# Fitting a minibinder to a rhodanese domain

The binder covers a patch made of one helix, the start of the chain and several nearby loops on a rhodanese domain-containing protein from Thoracicalcarea. It is an 87-residue minibinder, and each mutant of it is compared with the running best. All structures and binding changes here are computer predictions, with no bench measurements behind them.

Target sequence: MHSLQAADFAAVKEAVDTGSATIVDVRNPGELQEEGKIPKAINLPLPELKQAMELSAEEFQQKYGCARPGQTEPLILHCKGGIRAAKAAGQLTESGYSNLKVYQGSFADWVSNGGPVEK

Starting binder: ELEFEFESEEDRVIFRFVYQRYRDEIEAFYREYPGSSPRGHVYEVGDDGKLVVYLRIESPSDAVLAFDDDGNVFAFESEADALRYYQ

Predicted structure:
């Protein structure tokens, strides 16, 4: 297992501002609906993540409204408190993803630091 | 430096991120029990994929430090109490 990397609030803010990485929210959709989301984040719920990586490009686009991220594309994974995002990182590594960071404080830290929230 | 026993490499990866975020709390928890064997477990809570990480003292206490997907850190006197709370 390769060394796993973390992202902090500043790295996620940079991704929002500049597109330096794709932000992946692995919370369930109801959580985004109730609490909001980090701007530009795509939602790939953890319970379906492994299956999502097995879809065709067309099926992925249809289901998630975006292209599936490339395996070397910089990704920052987050959830509410960081634990689901860590599990997601393990699953994506097994699917061939090699450029992953986990936002350990996730949405809770984002809100705590005053990050903008989309509803 | 603390080395934790986990049931799988997946659980160890999950814990590594928990440890990075909560290092001070974890080290303080185990400092109270010198010579304890750090052991951890990862459990699913409900059917929606949420997780809890439990760290436990094996002796002289059954104490558990739990980290949940809502960002809470809770201490319990035993693993049974922690499991009941998250049931």
């Amino acid at each position: 297992m390769h060394s796993l990397q973390a992202a902090d609030f500043a790295a996620v803010k940079e991704a929002v501002d500049t597109g330096s990485a794709t932000i992946v929210d692995v919370r369930n959709p109801g959580e985004l609906q109730e609490e909001g989301k980090i701007p530009k984040a795509i939602n790939l719920p953890l319970p379906e993540l492994k299956q999502a990586m097995e879809l065709s490009a067309e099926e992925f686009q249809q289901k998630y409204g975006c292209a599936r991220p490339g395996q070397t594309e910089p990704l920052i994974l987050h959830c509410k408190g960081g634990i689901r995002a860590a599990k997601a990182a393990g699953q994506l590594t097994e699917s061939g993803y090699s450029n992953l960071k986990v936002y350990q404080g996730s949405f809770a830290d984002w809100v705590s630091n005053g990050g903008p929230v989309e509803k | 430096e603390l080395e934790f026993e986990f049931e799988s490499e997946e659980d160890r990866v999950i814990f590594r991120f928990v440890y990075q975020r909560y290092r001070d709390e974890i080290e303080a928890f185990y400092r109270e029990y010198p010579g304890s064997s750090p052991r951890g477990h990862v459990y699913e809570v409900g059917d929606d994929g949420k997780l809890v990480v439990y760290l436990r003292i094996e002796s002289p206490s059954d104490a558990v430090l739990a980290f949940d997907d809502d960002g809470n850190v809770f201490a319990f006197e035993s693993e049974a109490d922690a499991l009941r709370y998250y049931q």

## Mutant 1

Q: What follows from E10K in the binder's first helix and D69N in a loop?

A: The mutant is predicted to bind far more weakly, and no reliable pose emerges. In the starting design, E10 rests against target K87, while D69 forms a salt bridge with target R84 and a backbone hydrogen bond with G81. Removing both negative charges beside these basic residues probably hurts, though neither mutation is tested alone.

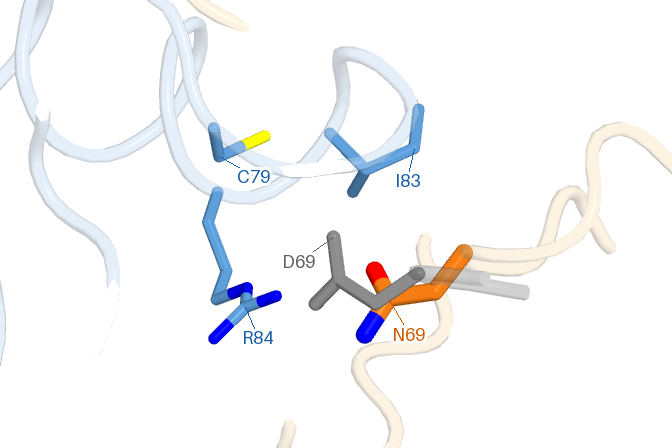
D69N near target C79, I83 and R84, with the old side chain gray, the new one orange and target residues blue. Throughout, dashed lines are the polar contacts of just the one model drawn; the text counts only contacts that most of the models share.

## Mutant 2

Q: How does the binder fare with E9L, V13F and F17S in the first helix, plus K50R in a loop?

A: It is predicted to bind more tightly and becomes the running best. Where E9 had no steady contact, L9 lies against target H2, G90, T93 and E94. V13 reached only target L4, but F13 also covers H2, S3, A89 and G90. S17 merely grazes the patch F17 occupied, and R50 gains a salt bridge with target E31. Larger hydrophobic groups plausibly suit the surface around target G90, which has no side chain, but the credit belongs to the set.

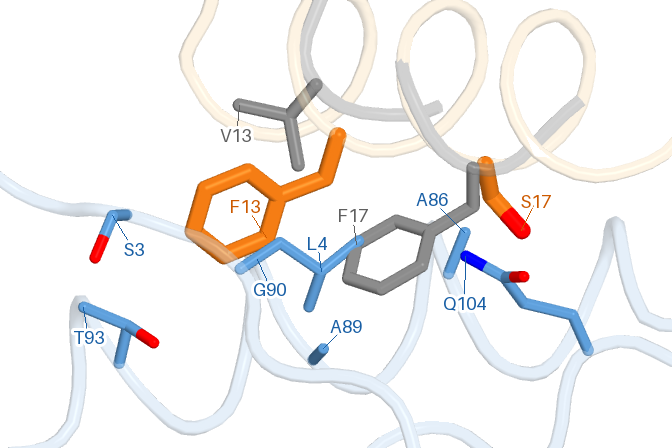
F17S and V13F with target S3, L4, A86, A89, G90, T93 and Q104.

## Mutant 3

Q: What do F13Y and the loop mutation D48E do?

A: Predicted binding stays about the same, and neither is kept. Y13 holds most of the ring's contacts, losing target S3. E48 retains the hydrogen bond to target N28, which uses the binder's backbone and so probably tolerates a longer side chain.

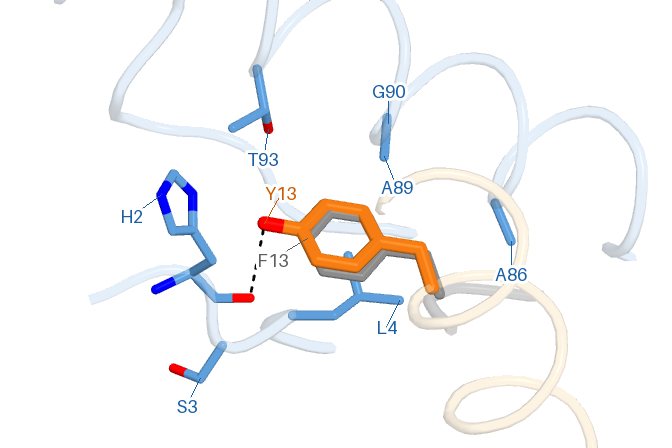
F13Y with target H2, S3, L4, A86, A89, G90 and T93.

## Mutant 4

Q: What happens when neighboring loop residues receive D69P and D70N?

A: Much weaker binding is predicted, with no dependable placement of the binder. D69 had paired with target R84 and G81, and D70 formed a salt bridge with target K80. Both charges disappear, and proline also lacks a backbone NH. As in mutant 1, the result suggests that this basic patch favors an acidic loop.

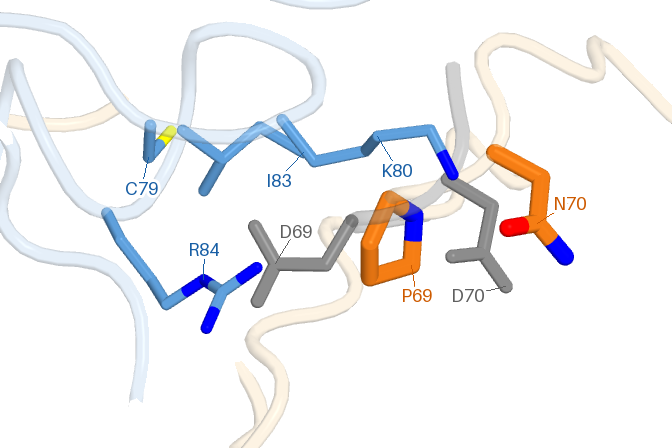
D69P and D70N, laid onto the earlier design's pose, with target C79, K80, I83 and R84.

## Mutant 5

Q: Does A82M, in the binder's second helix, make a difference?

A: The mutant is predicted to bind more tightly, so M82 joins the running best. Neither alanine nor methionine touches the target steadily, and the contacts do not explain the gain.

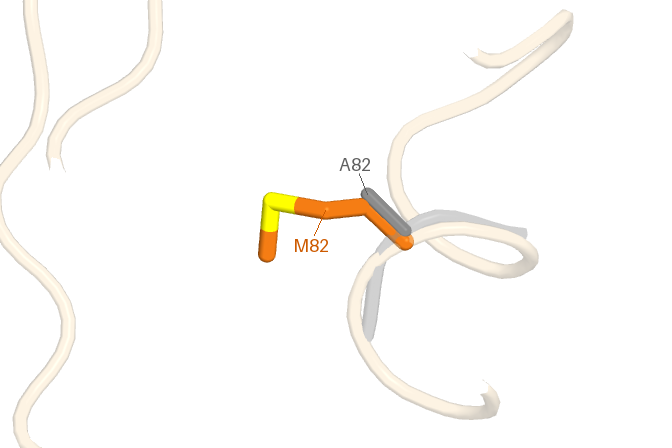
A82M, with no target residue close enough to be drawn.

## Mutant 6

Q: What is the effect of E10D, which shortens a side chain but keeps its charge?

A: The binder is predicted to bind more weakly, and E10 stays. Glutamate forms a salt bridge with target K50 and lies against K87, G90 and Q91. Aspartate loses the bridge and only brushes K87 and Q91, so reach appears to matter as well as charge.

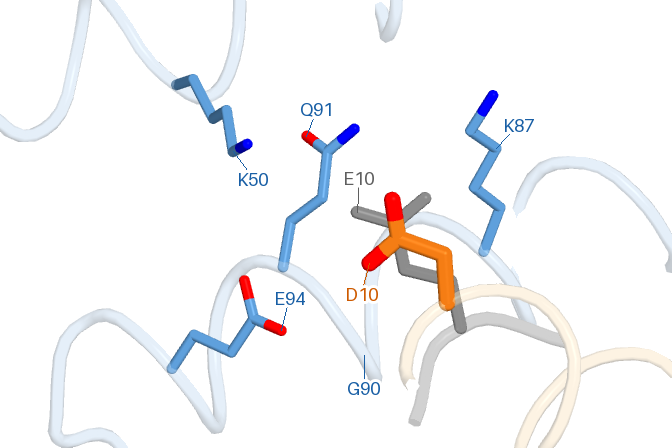
E10D with target K50, K87, G90, Q91 and E94.

## Mutant 7

Q: What comes of L9M and S17F in the first helix, with E44D and L51F in the strands?

A: Predicted binding hardly moves, and the running best stands. F17 regains broad contact, including target L4, A86, V102 and Q104, while F51 meets the same residues as L51. However, M9 keeps only target E94, and the shorter D44 loses the salt bridge to target K87. Gains and losses may cancel.

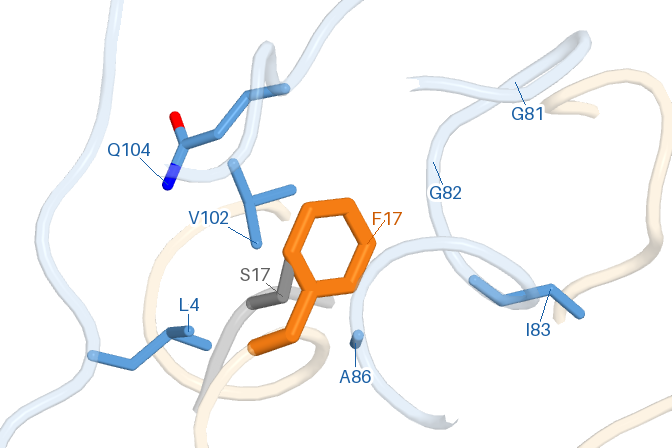
S17F with target L4, G81, G82, I83, A86, V102 and Q104.

## Mutant 8

Q: How does V18P, in the first helix, affect the binder?

A: It is predicted to bind far more weakly and is dropped. Both residues only skim target I83, but further along the helix, binder L9 loses target H2, G90 and T93. Proline interrupts helical hydrogen bonding, so it probably disturbs how the whole helix sits.

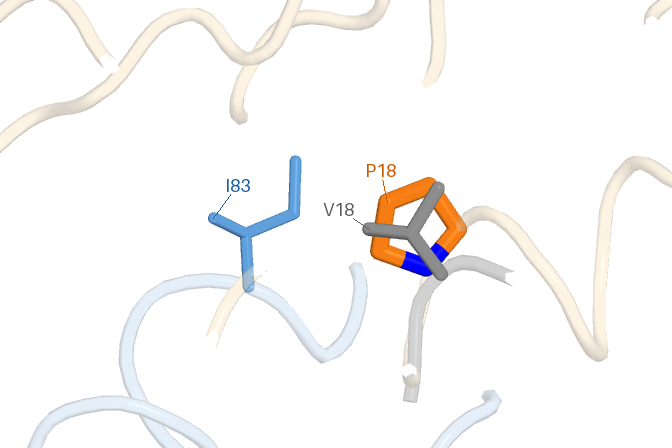
V18P beside target I83.

## Mutant 9

Q: What results from F13M, Q20K and R21L in the first helix, plus E44Q?

A: Predicted binding weakens sharply, and none is kept. Of the broad patch under F13, M13 retains only target G90. Q44 cannot form the salt bridge with target K87. K20 trades a hydrogen bond with target Q104 for one with the L4 backbone, and L21 still contacts Q104. The lost ring and charge are plausible causes, though neither is isolated.

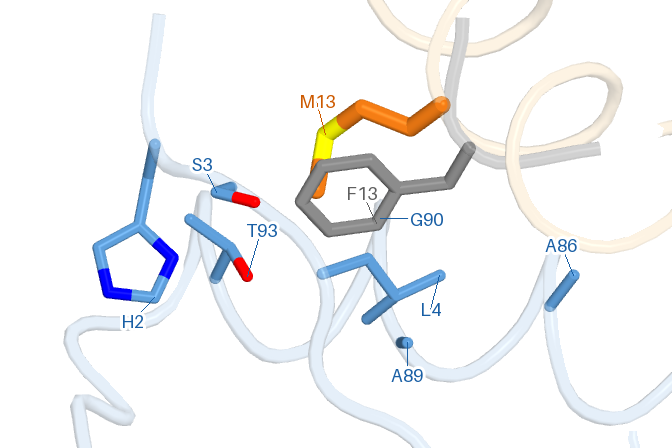
F13M with target H2, S3, L4, A86, A89, G90 and T93.

## Mutant 10

Q: How do E10N and I14E, one helical turn apart, work out?

A: The mutant is predicted to bind more weakly, leaving the running best unchanged. N10 has no steady contact, while E14 meets target I83 and K87 in place of A86 and K87. Binder L9 also loses target H2, G90 and T93. An acid at position 14 does not seem to substitute for E10.

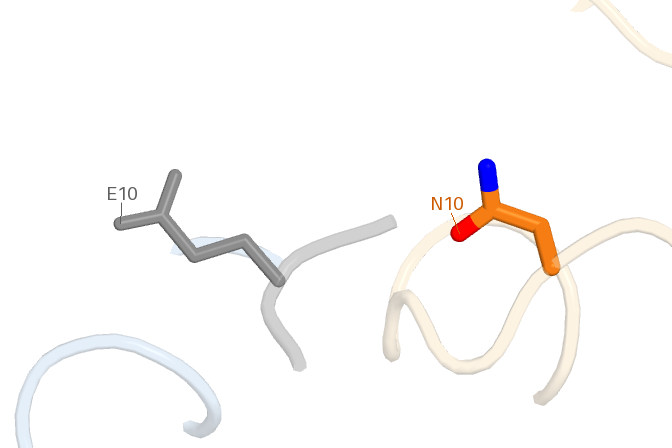
E10N, with the old binder laid onto the new pose and no target residue close enough to be drawn.

## Mutant 11

Q: What does L9H do on its own?

A: Weaker binding is predicted, so leucine stays. H9 keeps no steady contact with target H2, G90, T93 or E94, and binder F13 also loses H2. The more polar histidine apparently suits this patch less well than a hydrophobic chain.

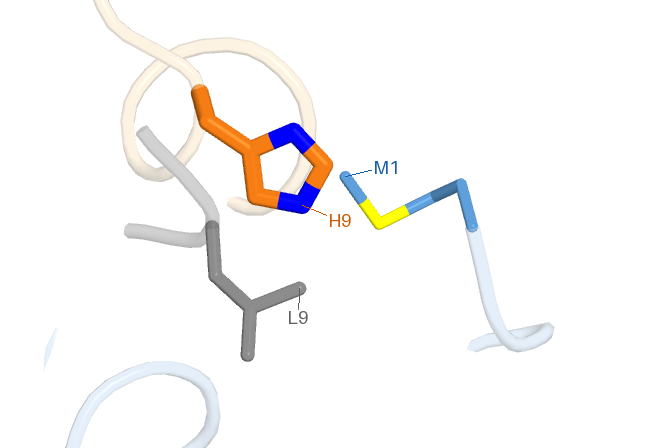
L9H near target M1, with the old binder laid onto the new pose.

## Mutant 12

Q: What happens with E10S and, in the second strand, L51W?

A: The binder is predicted to bind much more weakly, and both are discarded. S10 hydrogen-bonds to the backbone of target K87 but loses the salt bridge with target K50. W51 keeps target I83 and K87 but loses R84, and binder E44 no longer pairs with K87. Tryptophan may crowd this spot, although losing E10 could itself account for much of the drop.

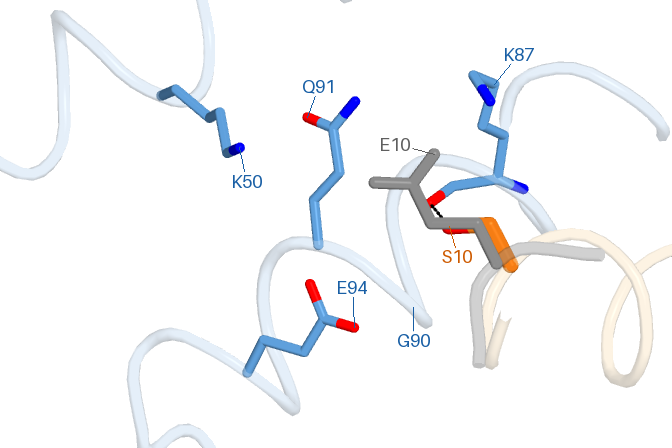
E10S with target K50, K87, G90, Q91 and E94.

## Mutant 13

Q: What is the outcome of trimming two side chains with I14A and L51A?

A: The mutant is predicted to bind more tightly and takes over as the running best. I14 had pressed on target A86 and K87, and L51 on I83, R84 and K87, whereas the alanines touch this helix only lightly. Meanwhile binder F13 gains target A86, R16 gains L4, and R50 settles against R84. Less bulk may let the surrounding residues fit better, though the two mutations are not separated.

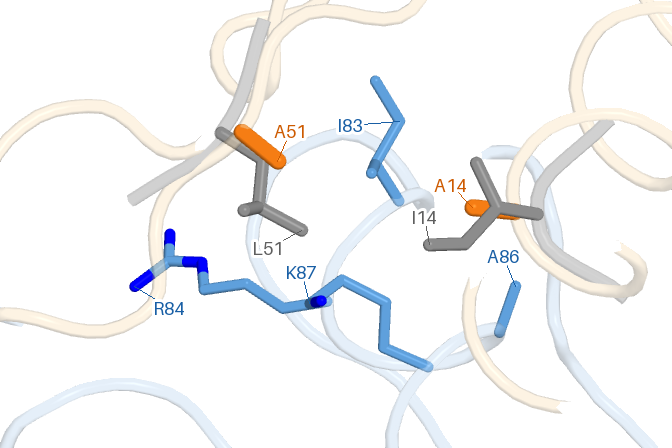
I14A and L51A with target I83, R84, A86 and K87.

## Mutant 14

Q: What do the loop mutations L2Y, E7S and D62S do alongside R16L in the first helix?

A: Predicted binding is essentially unchanged, and none carries forward. The loop positions have no steady target contact before or after. L16 touches target L4 more lightly than R16, while binder D11 gains a salt bridge with target K87.

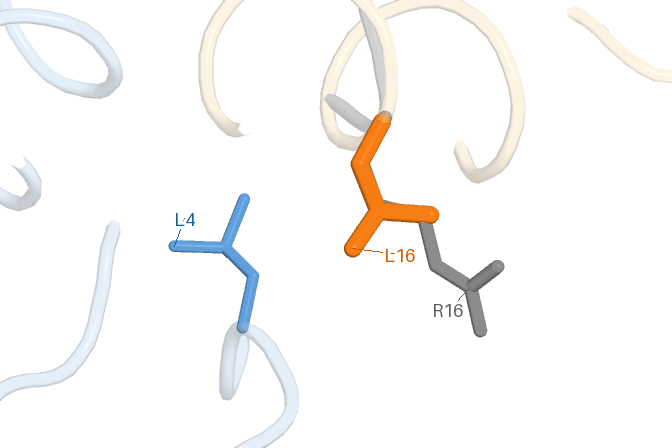
R16L beside target L4.

## Mutant 15

Q: What follows from N72R in the binder's fourth strand?

A: The mutant is predicted to bind about as tightly as the running best and is not kept. Neither side chain engages the target steadily. The bridge from binder D11 to target K87 appears again, without evident benefit.

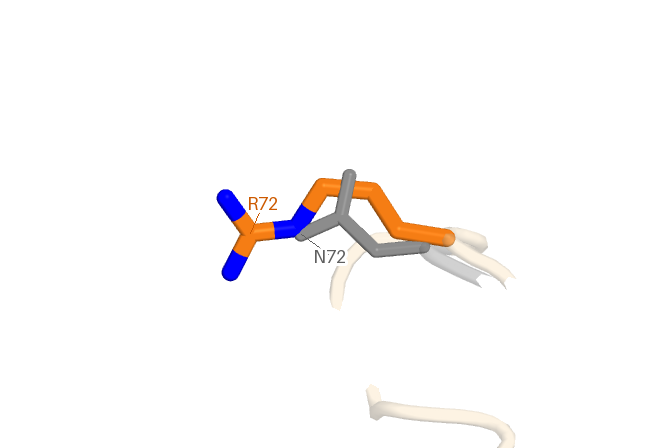
N72R, with no target residue close enough to be drawn.

## Mutant 16

Q: How does the binder respond to L9Y, E10F and F13Q, plus D68Y in the third strand?

A: Far weaker binding is predicted, and no trustworthy pose remains. In the running best, L9 and F13 cover the surface around target H2 and G90, while E10 now forms a salt bridge with K87 and a hydrogen bond with Q91. D68 only grazes target I83. Replacing the three helix residues together probably dismantles the main contact patch.

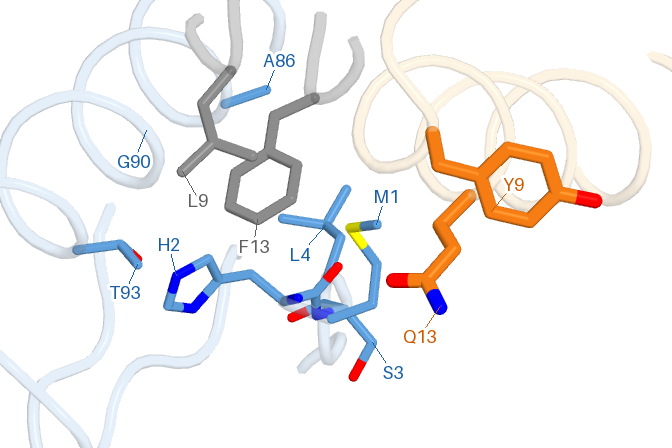
F13Q and L9Y, laid onto the earlier design's pose, with target M1, H2, S3, L4, A86, G90 and T93.

## Mutant 17

Q: What comes of the strand mutations V53G and G71N?

A: The mutant is predicted to bind far more weakly and is set aside. G53 gives up most of valine's contact with target I83, while N71, like G71, just brushes target G81. Binder R16, R21 and E44 also lose contacts. Glycine may both leave a hydrophobic gap and loosen the strand, but G71N could contribute too.

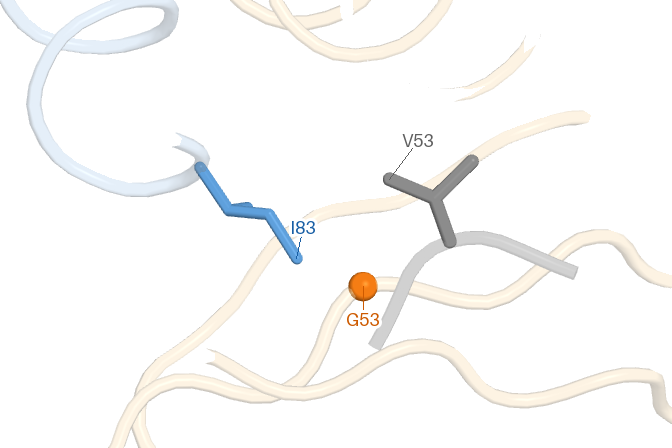
V53G beside target I83.

## Mutant 18

Q: What happens when R16L is paired with L83R in the binder's second helix?

A: No real change in binding is predicted, and the running best stands. L16 again makes only light contact with target L4, and binder position 83 has no steady partner either way. Together with mutant 14, this suggests that R16 is dispensable.

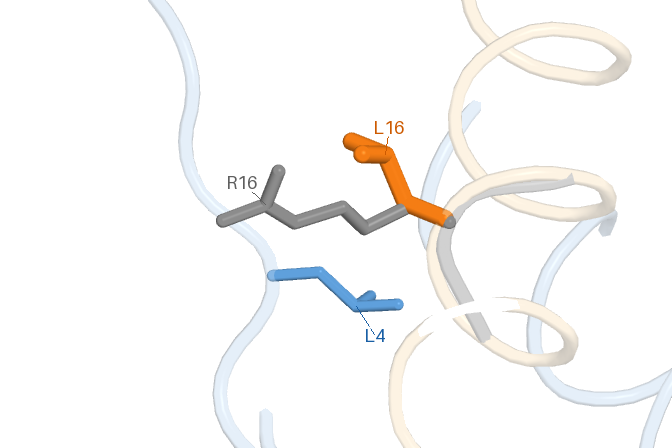
R16L next to target L4.

## Mutant 19

Q: What is the effect of the loop mutation S59D?

A: Predicted binding stays level, and the mutation is not kept. Neither residue contacts the target steadily, so the added charge probably has little to act on.

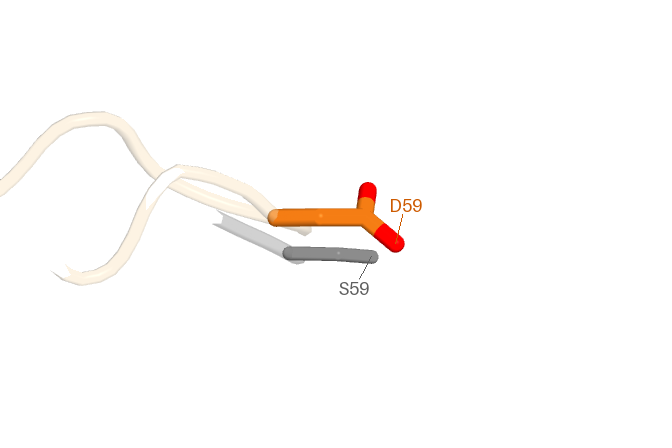
S59D, with no target residue close enough to be drawn.

## What this target wants from a binder

The overall best is mutant 13, which carries E9L, V13F, I14A, F17S, K50R, L51A and A82M. It is predicted to bind far more tightly than the starting design, with a confidently modelled interface.

Final binder: ELEFEFESLEDRFAFRSVYQRYRDEIEAFYREYPGSSPRGHVYEVGDDGRAVVYLRIESPSDAVLAFDDDGNVFAFESEADMLRYYQ

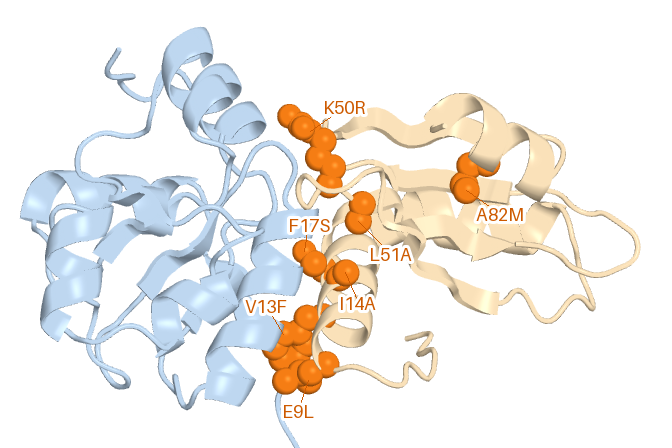
The final complex, with the target pale blue, the binder pale orange and side chains that differ from the start as orange spheres.

The predictions favor an unbroken first helix with leucine at position 9 and an aromatic ring at 13, covering the start of the target's chain and the surface around its G90. Between them, position 10 favors glutamate, which reaches target K87 and Q91. Further along, binder Q20 and R21 hydrogen-bond to target Q104.

The target's basic residues appear to favor acidic partners, with binder E44 facing K87 and D69 facing R84. Binder R50 pairs with target E31, and V53 gives target I83 a hydrophobic neighbor. Alanines at binder positions 14 and 51 are favored as a pair, and M82 helps without any steady target contact.

The predictions argue against proline at binder position 18, histidine at 9 and a shorter side chain at 10. With less certainty, because these mutations come in groups, they also discourage losing the ring at 13, the acid at 69 or the valine at 53.